Student: How does a nanobody grip a site made largely of loops, where greasy side chains sit beside acidic ones? The target is a thioredoxin family protein from Parabasalia.

Target sequence: MEHPVNLSLFNGTFDELSNVVGGANGLVVTVFGAHWCPPCKRYAEALPSIAIEYPKVTFLQINADESVELVQHYGIFSIPHTKFLKAGQGNQIQELAAITGFDLSQIKTKIQQYGN

Starting nanobody: QVQLVESGGGLVQAGGSLRLSCAASRSISDLYKIGWYRQAPGKQRELVADIFSDGTTNYADSVKGRFTIARDNAKNTAYLQMNSLKPEDTAVYYCNAAEREGYRVSLWGQGTQVTVSS

Predicted complex (target, then binder):
Amino acid sequence: MEHPVNLSLFNGTFDELSNVVGGANGLVVTVFGAHWCPPCKRYAEALPSIAIEYPKVTFLQINADESVELVQHYGIFSIPHTKFLKAGQGNQIQELAAITGFDLSQIKTKIQQYGN
Amino acid sequence: QVQLVESGGGLVQAGGSLRLSCAASRSISDLYKIGWYRQAPGKQRELVADIFSDGTTNYADSVKGRFTIARDNAKNTAYLQMNSLKPEDTAVYYCNAAEREGYRVSLWGQGTQVTVSS
């Protein structure tokens, strides 16, 4: 299992995230986690396979202890945290759904729902 | 709700040493991990060192052999001993903590400035 082209680490600001989402052709899935968090580690281990299964979806991994501005902007309280995003009007981000915790079945259900 | 207060920062010459302290408002024996991060101007916050409740430690490659993290549960304090300081260690140093109920985002102190002159 190699590094899928649609999965990357994101270490930018909210404005930079807006640009990535605005430039994406479809669903953008952001995954907030940290190295000390056991379910985050399990999620990170599963993400390459998920990204290969859904090659039209953009996946961004975000370190919650380094991207403090994004954590504060979104009011994220618990990790892992998954947001399902798409481009809105005027380079805005539209949040379609969010999941707290690592629940592979629920995550794939949301990707299937929004990832056309 | 644990509250964290950093101290021990200051101005030091290259090659010098500082010891940072992170005082917790309640017993640190209940914390899953305590970590030290630093942020230089224009950069994102980066891990320096952390220590878990089981004693496991991690260090950034840039500080290995120079910095040591420790806990003193009796004093509710975590320490970062910084030796052989370099100008590139200049940053605001933050401690953070994760509680044993491990899904919450980290709680942070307000930071202490470390400046290393050449």
């Amino acid at each position: 299992m190699e590094h899928p082209v649609n999965l990357s680490l994101f270490n930018g600001t909210f404005d930079e995230l807006s640009n990535v989402v605005g430039g994406a052709n479809g669903l953008v899935v952001t995954v907030f986690g940290a190295h000390w968090c056991p379910p985050c580690k399990r999620y990170a281990e599963a993400l390459p396979s998920i990204a290969i299964e859904y090659p039209k979806v953009t996946f961004l991994q975000i370190n919650a202890d380094e991207s403090v501005e994004l954590v504060q902007h979104y009011g994220i309280f618990s990790i892992p945290h998954t947001k399902f995003l798409k481009a809105g009007q005027g380079n805005q981000i539209q949040e379609l759904a969010a999941i707290t915790g690592f629940d592979l079945s629920q995550i794939k259900t949301k990707i299937q729902q929004y990832g056309n | 709700q644990v509250q964290l207060v950093e101290s021990g920062g200051g101005l030091v010459q290259a090659g010098g040493s500082l010891r940072l302290s992170c005082a917790a408002s309640r017993s640190i024996s209940d914390l899953y991990k305590i970590g030290w991060y630093r942020q230089a101007p224009g950069k994102q916050r980066e891990l320096v060192a952390d220590i878990f409740s089981d004693g496991t430690t991690n260090y950034a490659d840039s500080v290995k052999g120079r910095f040591t993290i420790a806990r003193d549960n009796a004093k509710n304090t975590a320490y970062l001993q910084m030796n052989s300081l370099k100008p590139e260690d200049t940053a605001v140093y933050y401690c953070n903590a994760a509680e044993r109920e491990g899904y919450r985002v980290s709680l942070w102190g307000q930071g202490t400035q470390v400046t290393v002159s050449s």

Tutor: It has to bury nonpolar surface without stranding polar groups. All structures and changes in binding here are predicted, and none is measured. Numbering runs sequentially along each chain, with no antibody scheme. Edits are always in the binder, and each mutant is built on and compared with the best design so far, the incumbent.

Student: In CDR3, A98 rests against target W36. Classify the effect of A98P on binding as increased, decreased or unchanged.

Tutor: Decreased, the prediction says. No reliable pose emerges, so there are no new contacts to read. Proline restricts the backbone and removes an amide hydrogen, which this version of the loop may not accommodate.

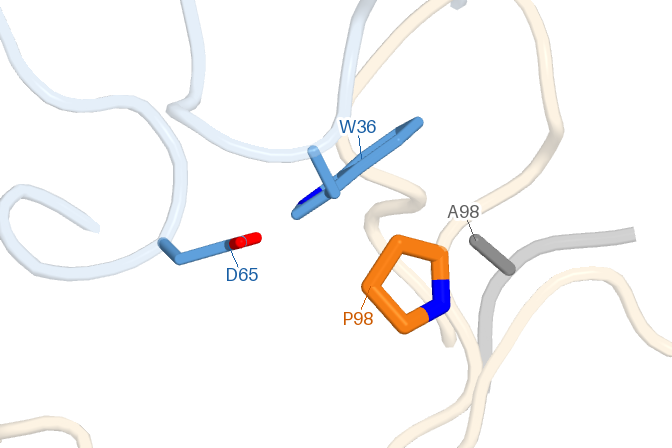
A98P is laid onto the earlier pose near target W36 and D65, with the old side chain gray, the new one orange and target residues blue. Each close-up shows one of several predicted models, with close polar atoms joined by dashes; the text goes by what most predictions agree on, which may be fewer bonds.

Student: G102, also in CDR3, has no lasting contact with the target. Does G102I push affinity up or down?

Tutor: Down, as modelled, and the binder's placement becomes uncertain. Glycine allows turns that a branched residue resists, so it may matter for the loop's shape.

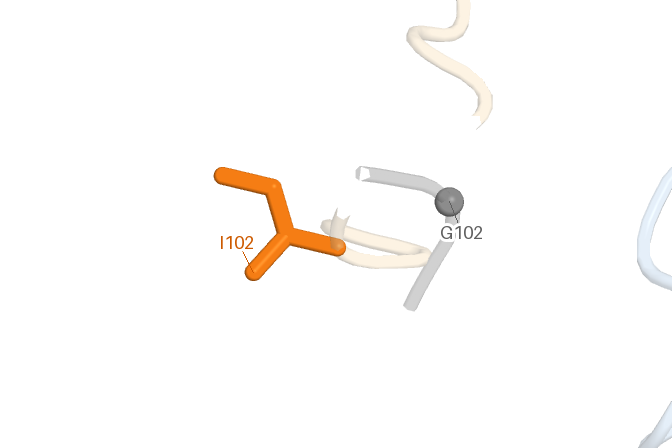
G102I is shown with no target residue near enough to draw.

Student: V105 in CDR3 makes a backbone-to-backbone hydrogen bond with target F77. With V105L, would the complex be more or less stable?

Tutor: More stable, by prediction. L105 keeps that bond and adds packing against target W36, F77 and I79. Leucine reaches one carbon farther, probably enough to meet a hydrophobic patch that valine falls short of. This mutant becomes the incumbent.

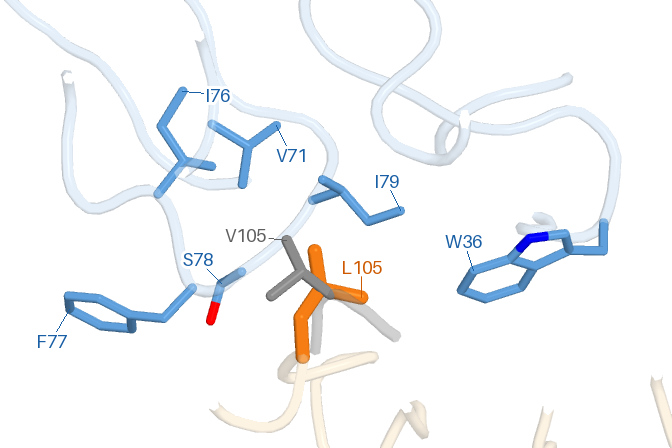
V105L is shown among target W36, V71, I76, F77, S78 and I79.

Student: With L105 in place, A98 still touches target W36. Is A98P likely to gain or lose affinity?

Tutor: Likely to lose a great deal, with no dependable pose predicted. Better packing at 105 apparently isn't enough to make proline acceptable.

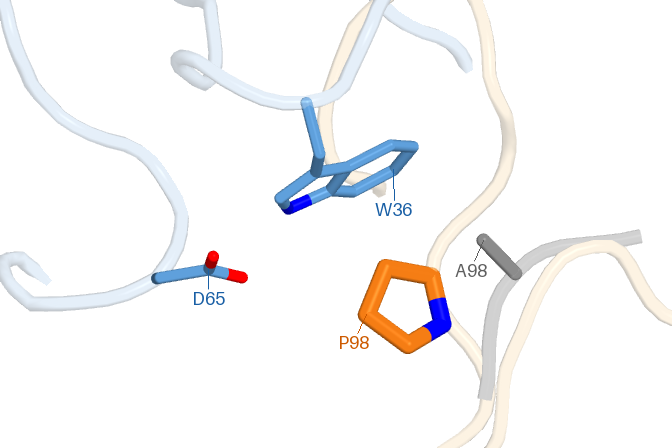
A98P is overlaid on the earlier pose beside target W36 and D65.

Student: Y103 in CDR3 lies against target W36, P38 and P39. Does binding get worse or better with Y103K?

Tutor: Much worse, most likely, and the model cannot settle on a complex. An aromatic face suits tryptophan and proline rings, and a flexible, charged lysine is probably a poor substitute.

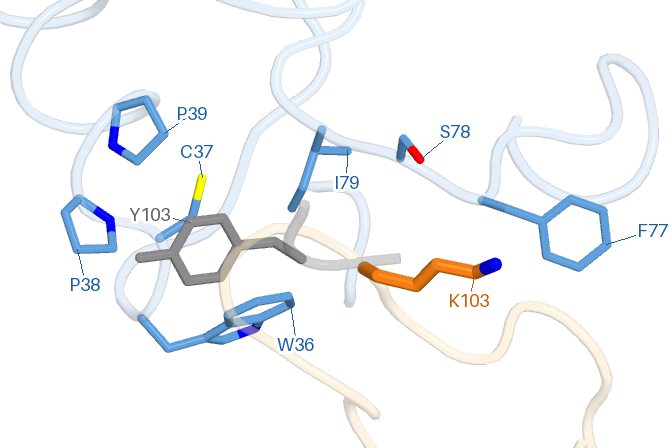
Y103K is shown with target W36, C37, P38, P39 and F77 to I79.

Student: R104 in CDR3 leans on target F77, while L105 contacts target W36, F77 and I79 and bonds to the F77 backbone. How would you classify R104Y with L105P?

Tutor: Predicted binding is greatly decreased, and no trustworthy pose remains. Proline cannot donate a backbone hydrogen bond, so it could disrupt the pairing with target F77, but the two edits can't be judged separately.

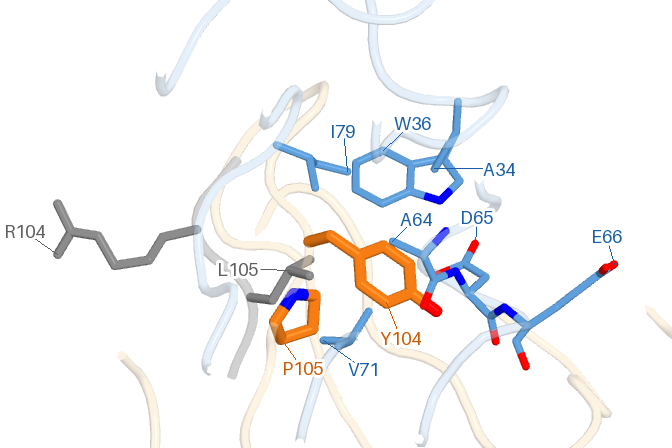
R104Y and L105P are laid onto the earlier pose near target W36, A64, D65, V71 and I79.

Student: Over in CDR1, K33 packs against target W36. In your opinion, does K33Y send affinity up or down?

Tutor: Up, in the prediction. Y33 touches both H35 and W36 of the target. Elsewhere, binder D50 gains a hydrogen bond to target H35 and binder N96 gains one to target D65, while binder Q1 leaves target F77. A flat ring plausibly fits those two aromatic neighbours better than lysine does, helping nearby polar groups line up. The incumbent now carries Y33 and L105.

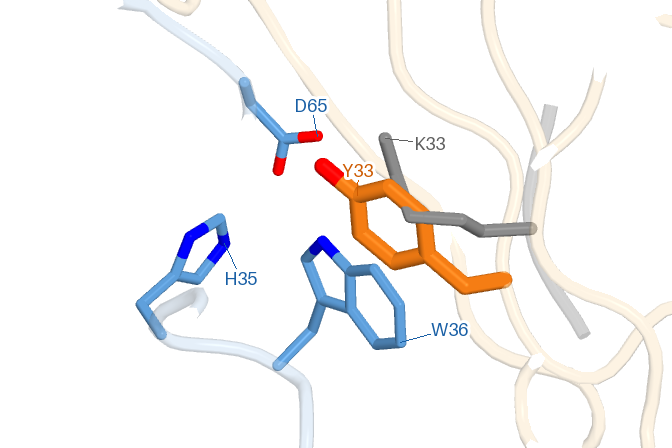
K33Y is shown beside target H35, W36 and D65.

Student: D30 in CDR1 and R100 in CDR3 make no steady target contact, and A98 touches target W36. Would D30S, A98P and R100M together make the complex more or less stable?

Tutor: Far less stable, as computed, with no convincing pose. Proline is a suspect, given its showing so far, but this mutant doesn't isolate it.

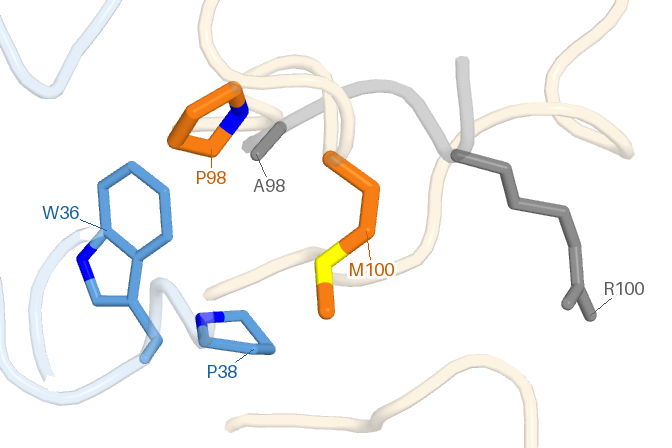
A98P and R100M are shown with target W36 and P38.

Student: Back to Y103, which sits on target W36, P38 and P39. Assess whether Y103E gains or loses affinity.

Tutor: It is expected to lose affinity. E103 only grazes target F77, S78 and I79, although binder E101 picks up contact with target P38. Since either charge fares worse here, the likely cause is the loss of tyrosine's fit against a nonpolar surface.

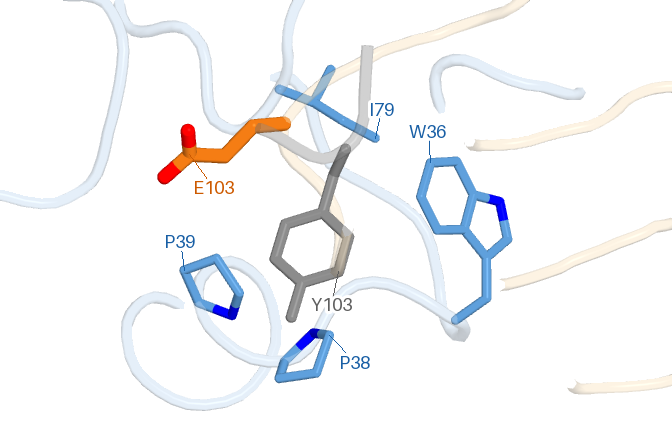
Y103E is shown near target W36, P38, P39 and I79.

Student: What about A98P alone, now that Y33 is present? The alanine still contacts target W36. Worse or better?

Tutor: Much worse, the model suggests, again without a reliable pose. Y33 doesn't seem to supply whatever the proline needs.

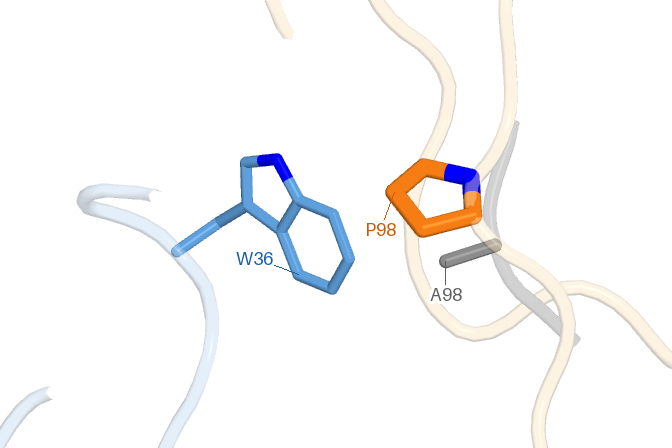
A98P is superimposed on the earlier pose next to target W36.

Student: Neither I34 in CDR1 nor R100 holds a steady contact with the target. Classify the effect of I34M with R100M.

Tutor: Increased binding is predicted, though neither methionine makes steady contact either. Binder Q44 gains a hydrogen bond to the backbone of target G12, the backbone of binder L47 bonds to target E66, and binder Y103 pairs backbones with target I79. Meanwhile Y103 loses its packing on target W36 and P38, and binder Y32 also leaves P38. The effect looks indirect, perhaps a shift in how the binder sits, and neither edit can claim it alone. Both join the incumbent.

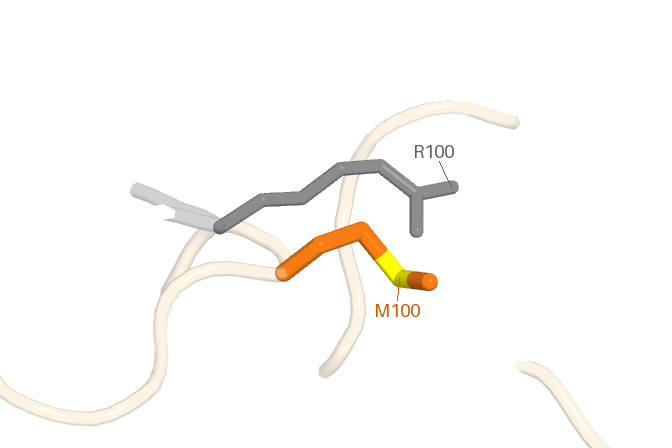
R100M is shown, with no target residue within drawing range.

Student: Y33 touches target H35 and W36, A98 touches W36, and L105 packs against target F77 and I79 while bonding to the F77 backbone. Do Y33E, A98P and L105H push affinity up or down?

Tutor: Sharply down, by prediction, leaving no credible pose. Polar side chains replace two that pack well, which could be costly whatever the proline does.

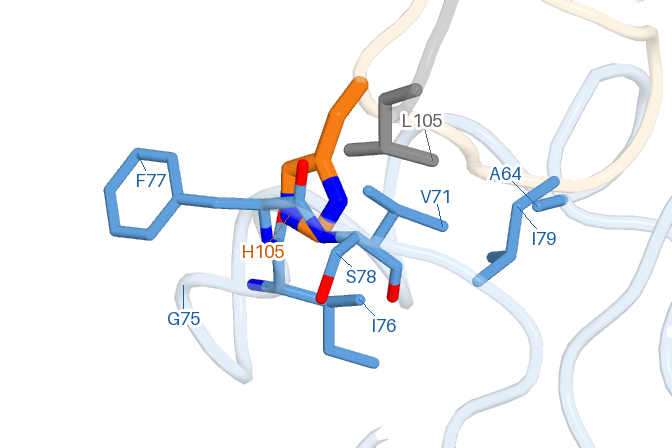
L105H is laid onto the earlier pose among target A64, V71, I76, F77 and I79.

Student: Y33 and L105 have those same contacts, and F52 in CDR2 rests on target W36. With Y33L, F52E and L105M, is the complex more or less stable?

Tutor: Much less stable, as modelled, and the pose is unresolved. Two aromatic partners of target W36 disappear and a charge arrives beside it, which may explain the loss. We can't tell whether methionine alone would serve at 105.

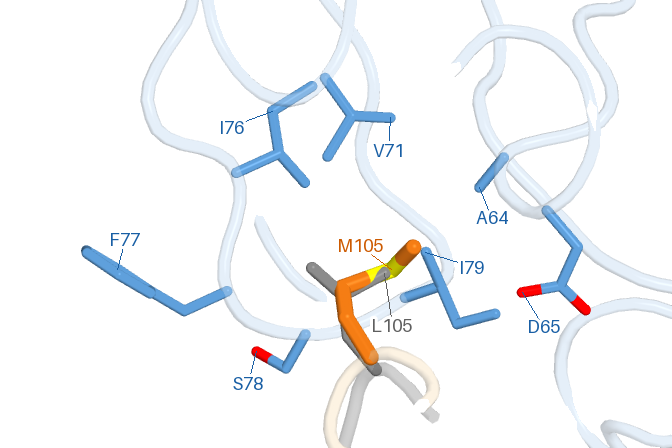
L105M is shown with target A64, D65, V71, I76, F77 and I79.

Student: Y32 in CDR1 packs against target W36 and hydrogen-bonds to its backbone. F52 also touches W36, as does S106 in CDR3, which hydrogen-bonds to target D65. Would Y32P, F52L and S106T gain or lose affinity?

Tutor: They are predicted to lose it heavily, with no firm placement. Again two rings around target W36 go, but a stiffened CDR1 or the extra methyl at 106 could also contribute.

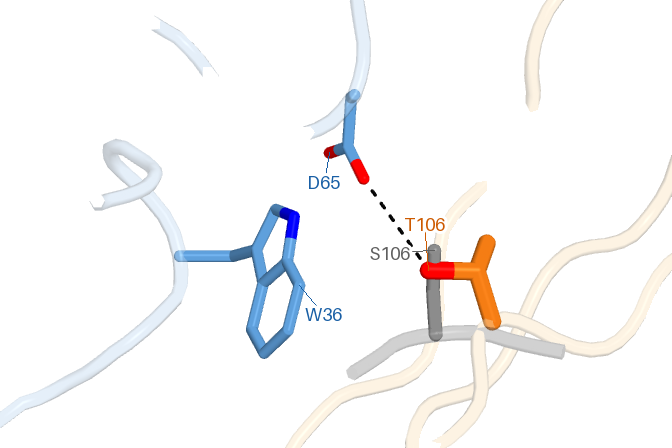
S106T is shown next to target W36 and D65.

Student: D30 has no steady contact, A98 touches target W36, and S106 touches W36 and bonds to target D65. Is binding worse or better with D30S, A98P and S106A?

Tutor: Better, most likely, and all three enter the incumbent. P98 packs against target W36, while S30 and A106 make no steady contact. Binder M100 and Y103 now reach W36 too, and the backbone of binder G102 hydrogen-bonds to target S78. In exchange, binder Y32 stops packing on W36, and binder Y37 loses its hydrogen bond to target D65.

So proline's effect appears to depend on its surroundings. This design differs from the earlier D30S, A98P, R100M mutant only by I34M and S106A. Either or both may let CDR3 settle around the proline, but no single edit earns the credit.

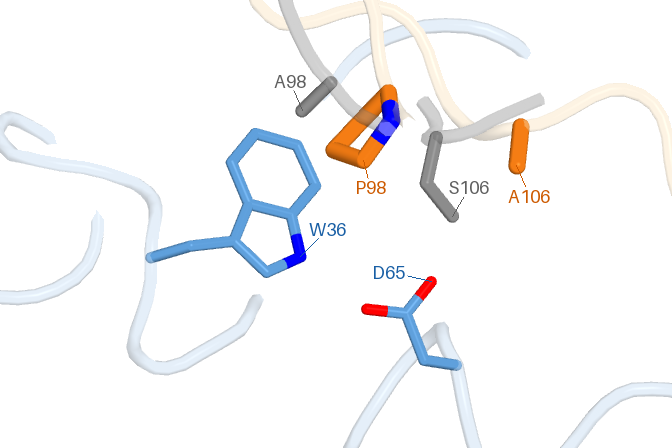
A98P and S106A are shown with target W36 and D65.

Student: Y103 now spans target W36, C37, P38, P39 and I79, and pairs backbones with I79. How do you classify Y103F?

Tutor: Greatly decreased binding is predicted, with no secure pose. Only the hydroxyl is removed, and the bond to target I79 uses the backbone, so the contacts don't explain this. Aromatic character alone seems insufficient.

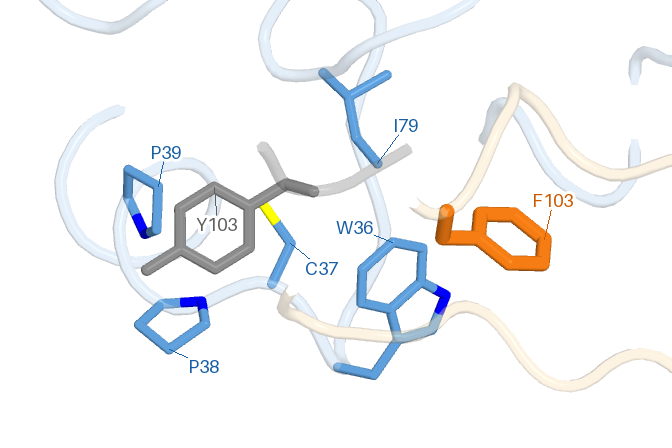
Y103F is overlaid on the earlier pose with target W36, C37, P38, P39 and I79.

Student: L105 nestles among target W36, A64, V71, I76, F77 and I79, still bonded to the F77 backbone. Does L105V move affinity up or down?

Tutor: Far down, according to the model, and the pose becomes doubtful. Valine probably leaves this pocket underfilled, in keeping with the earlier predicted gain from V105L.

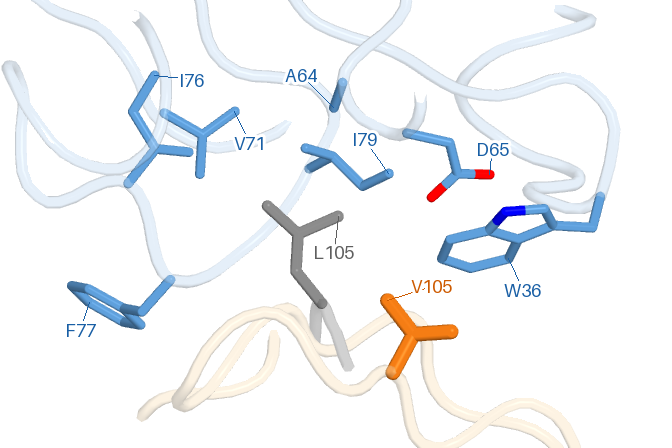
L105V is shown among target W36, A64, D65, V71, I76, F77 and I79.

Student: Which design comes out best overall?

Tutor: The one carrying D30S, K33Y, I34M, A98P, R100M, V105L and S106A. It is predicted to bind far better than the start, with a confidently modelled interface.

Final sequence: QVQLVESGGGLVQAGGSLRLSCAASRSISSLYYMGWYRQAPGKQRELVADIFSDGTTNYADSVKGRFTIARDNAKNTAYLQMNSLKPEDTAVYYCNAPEMEGYRLALWGQGTQVTVSS

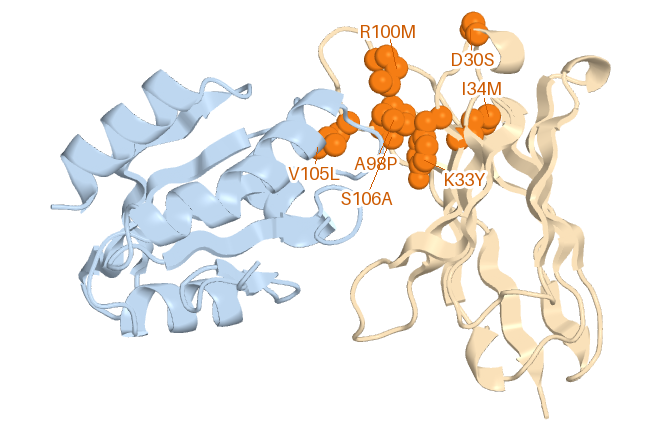
The whole final complex is shown with the target pale blue, the binder pale orange and the side chains that differ from the start as orange spheres.

Student: What does this target want from a binder?

Tutor: The predictions favor nonpolar cover around target W36, supplied by binder Y33, F52, P98, M100, Y103 and L105. The clearest preferences are tyrosine over lysine at 33, tyrosine specifically at 103, and leucine over valine at 105. They also favor a CDR3 whose backbone bonds to the target's F77 to I79 loop, through G102, Y103 and L105.

Polar partners complete the modelled interface. Binder D50 bonds to target H35, N96 to target D65, Q44 to the target G12 backbone, and the L47 backbone to target E66. Framework Y37, R45 and W108 pack along the target's D65 to V68 stretch.

The predictions argue against charge or phenylalanine at 103, isoleucine at 102 and valine at 105. Less certainly, because those edits come in groups, they discourage removing rings around target W36 or putting proline or histidine at 105. Proline at 98 is favored only in company, here with S30, M34, M100 and A106, so avoid introducing it alone.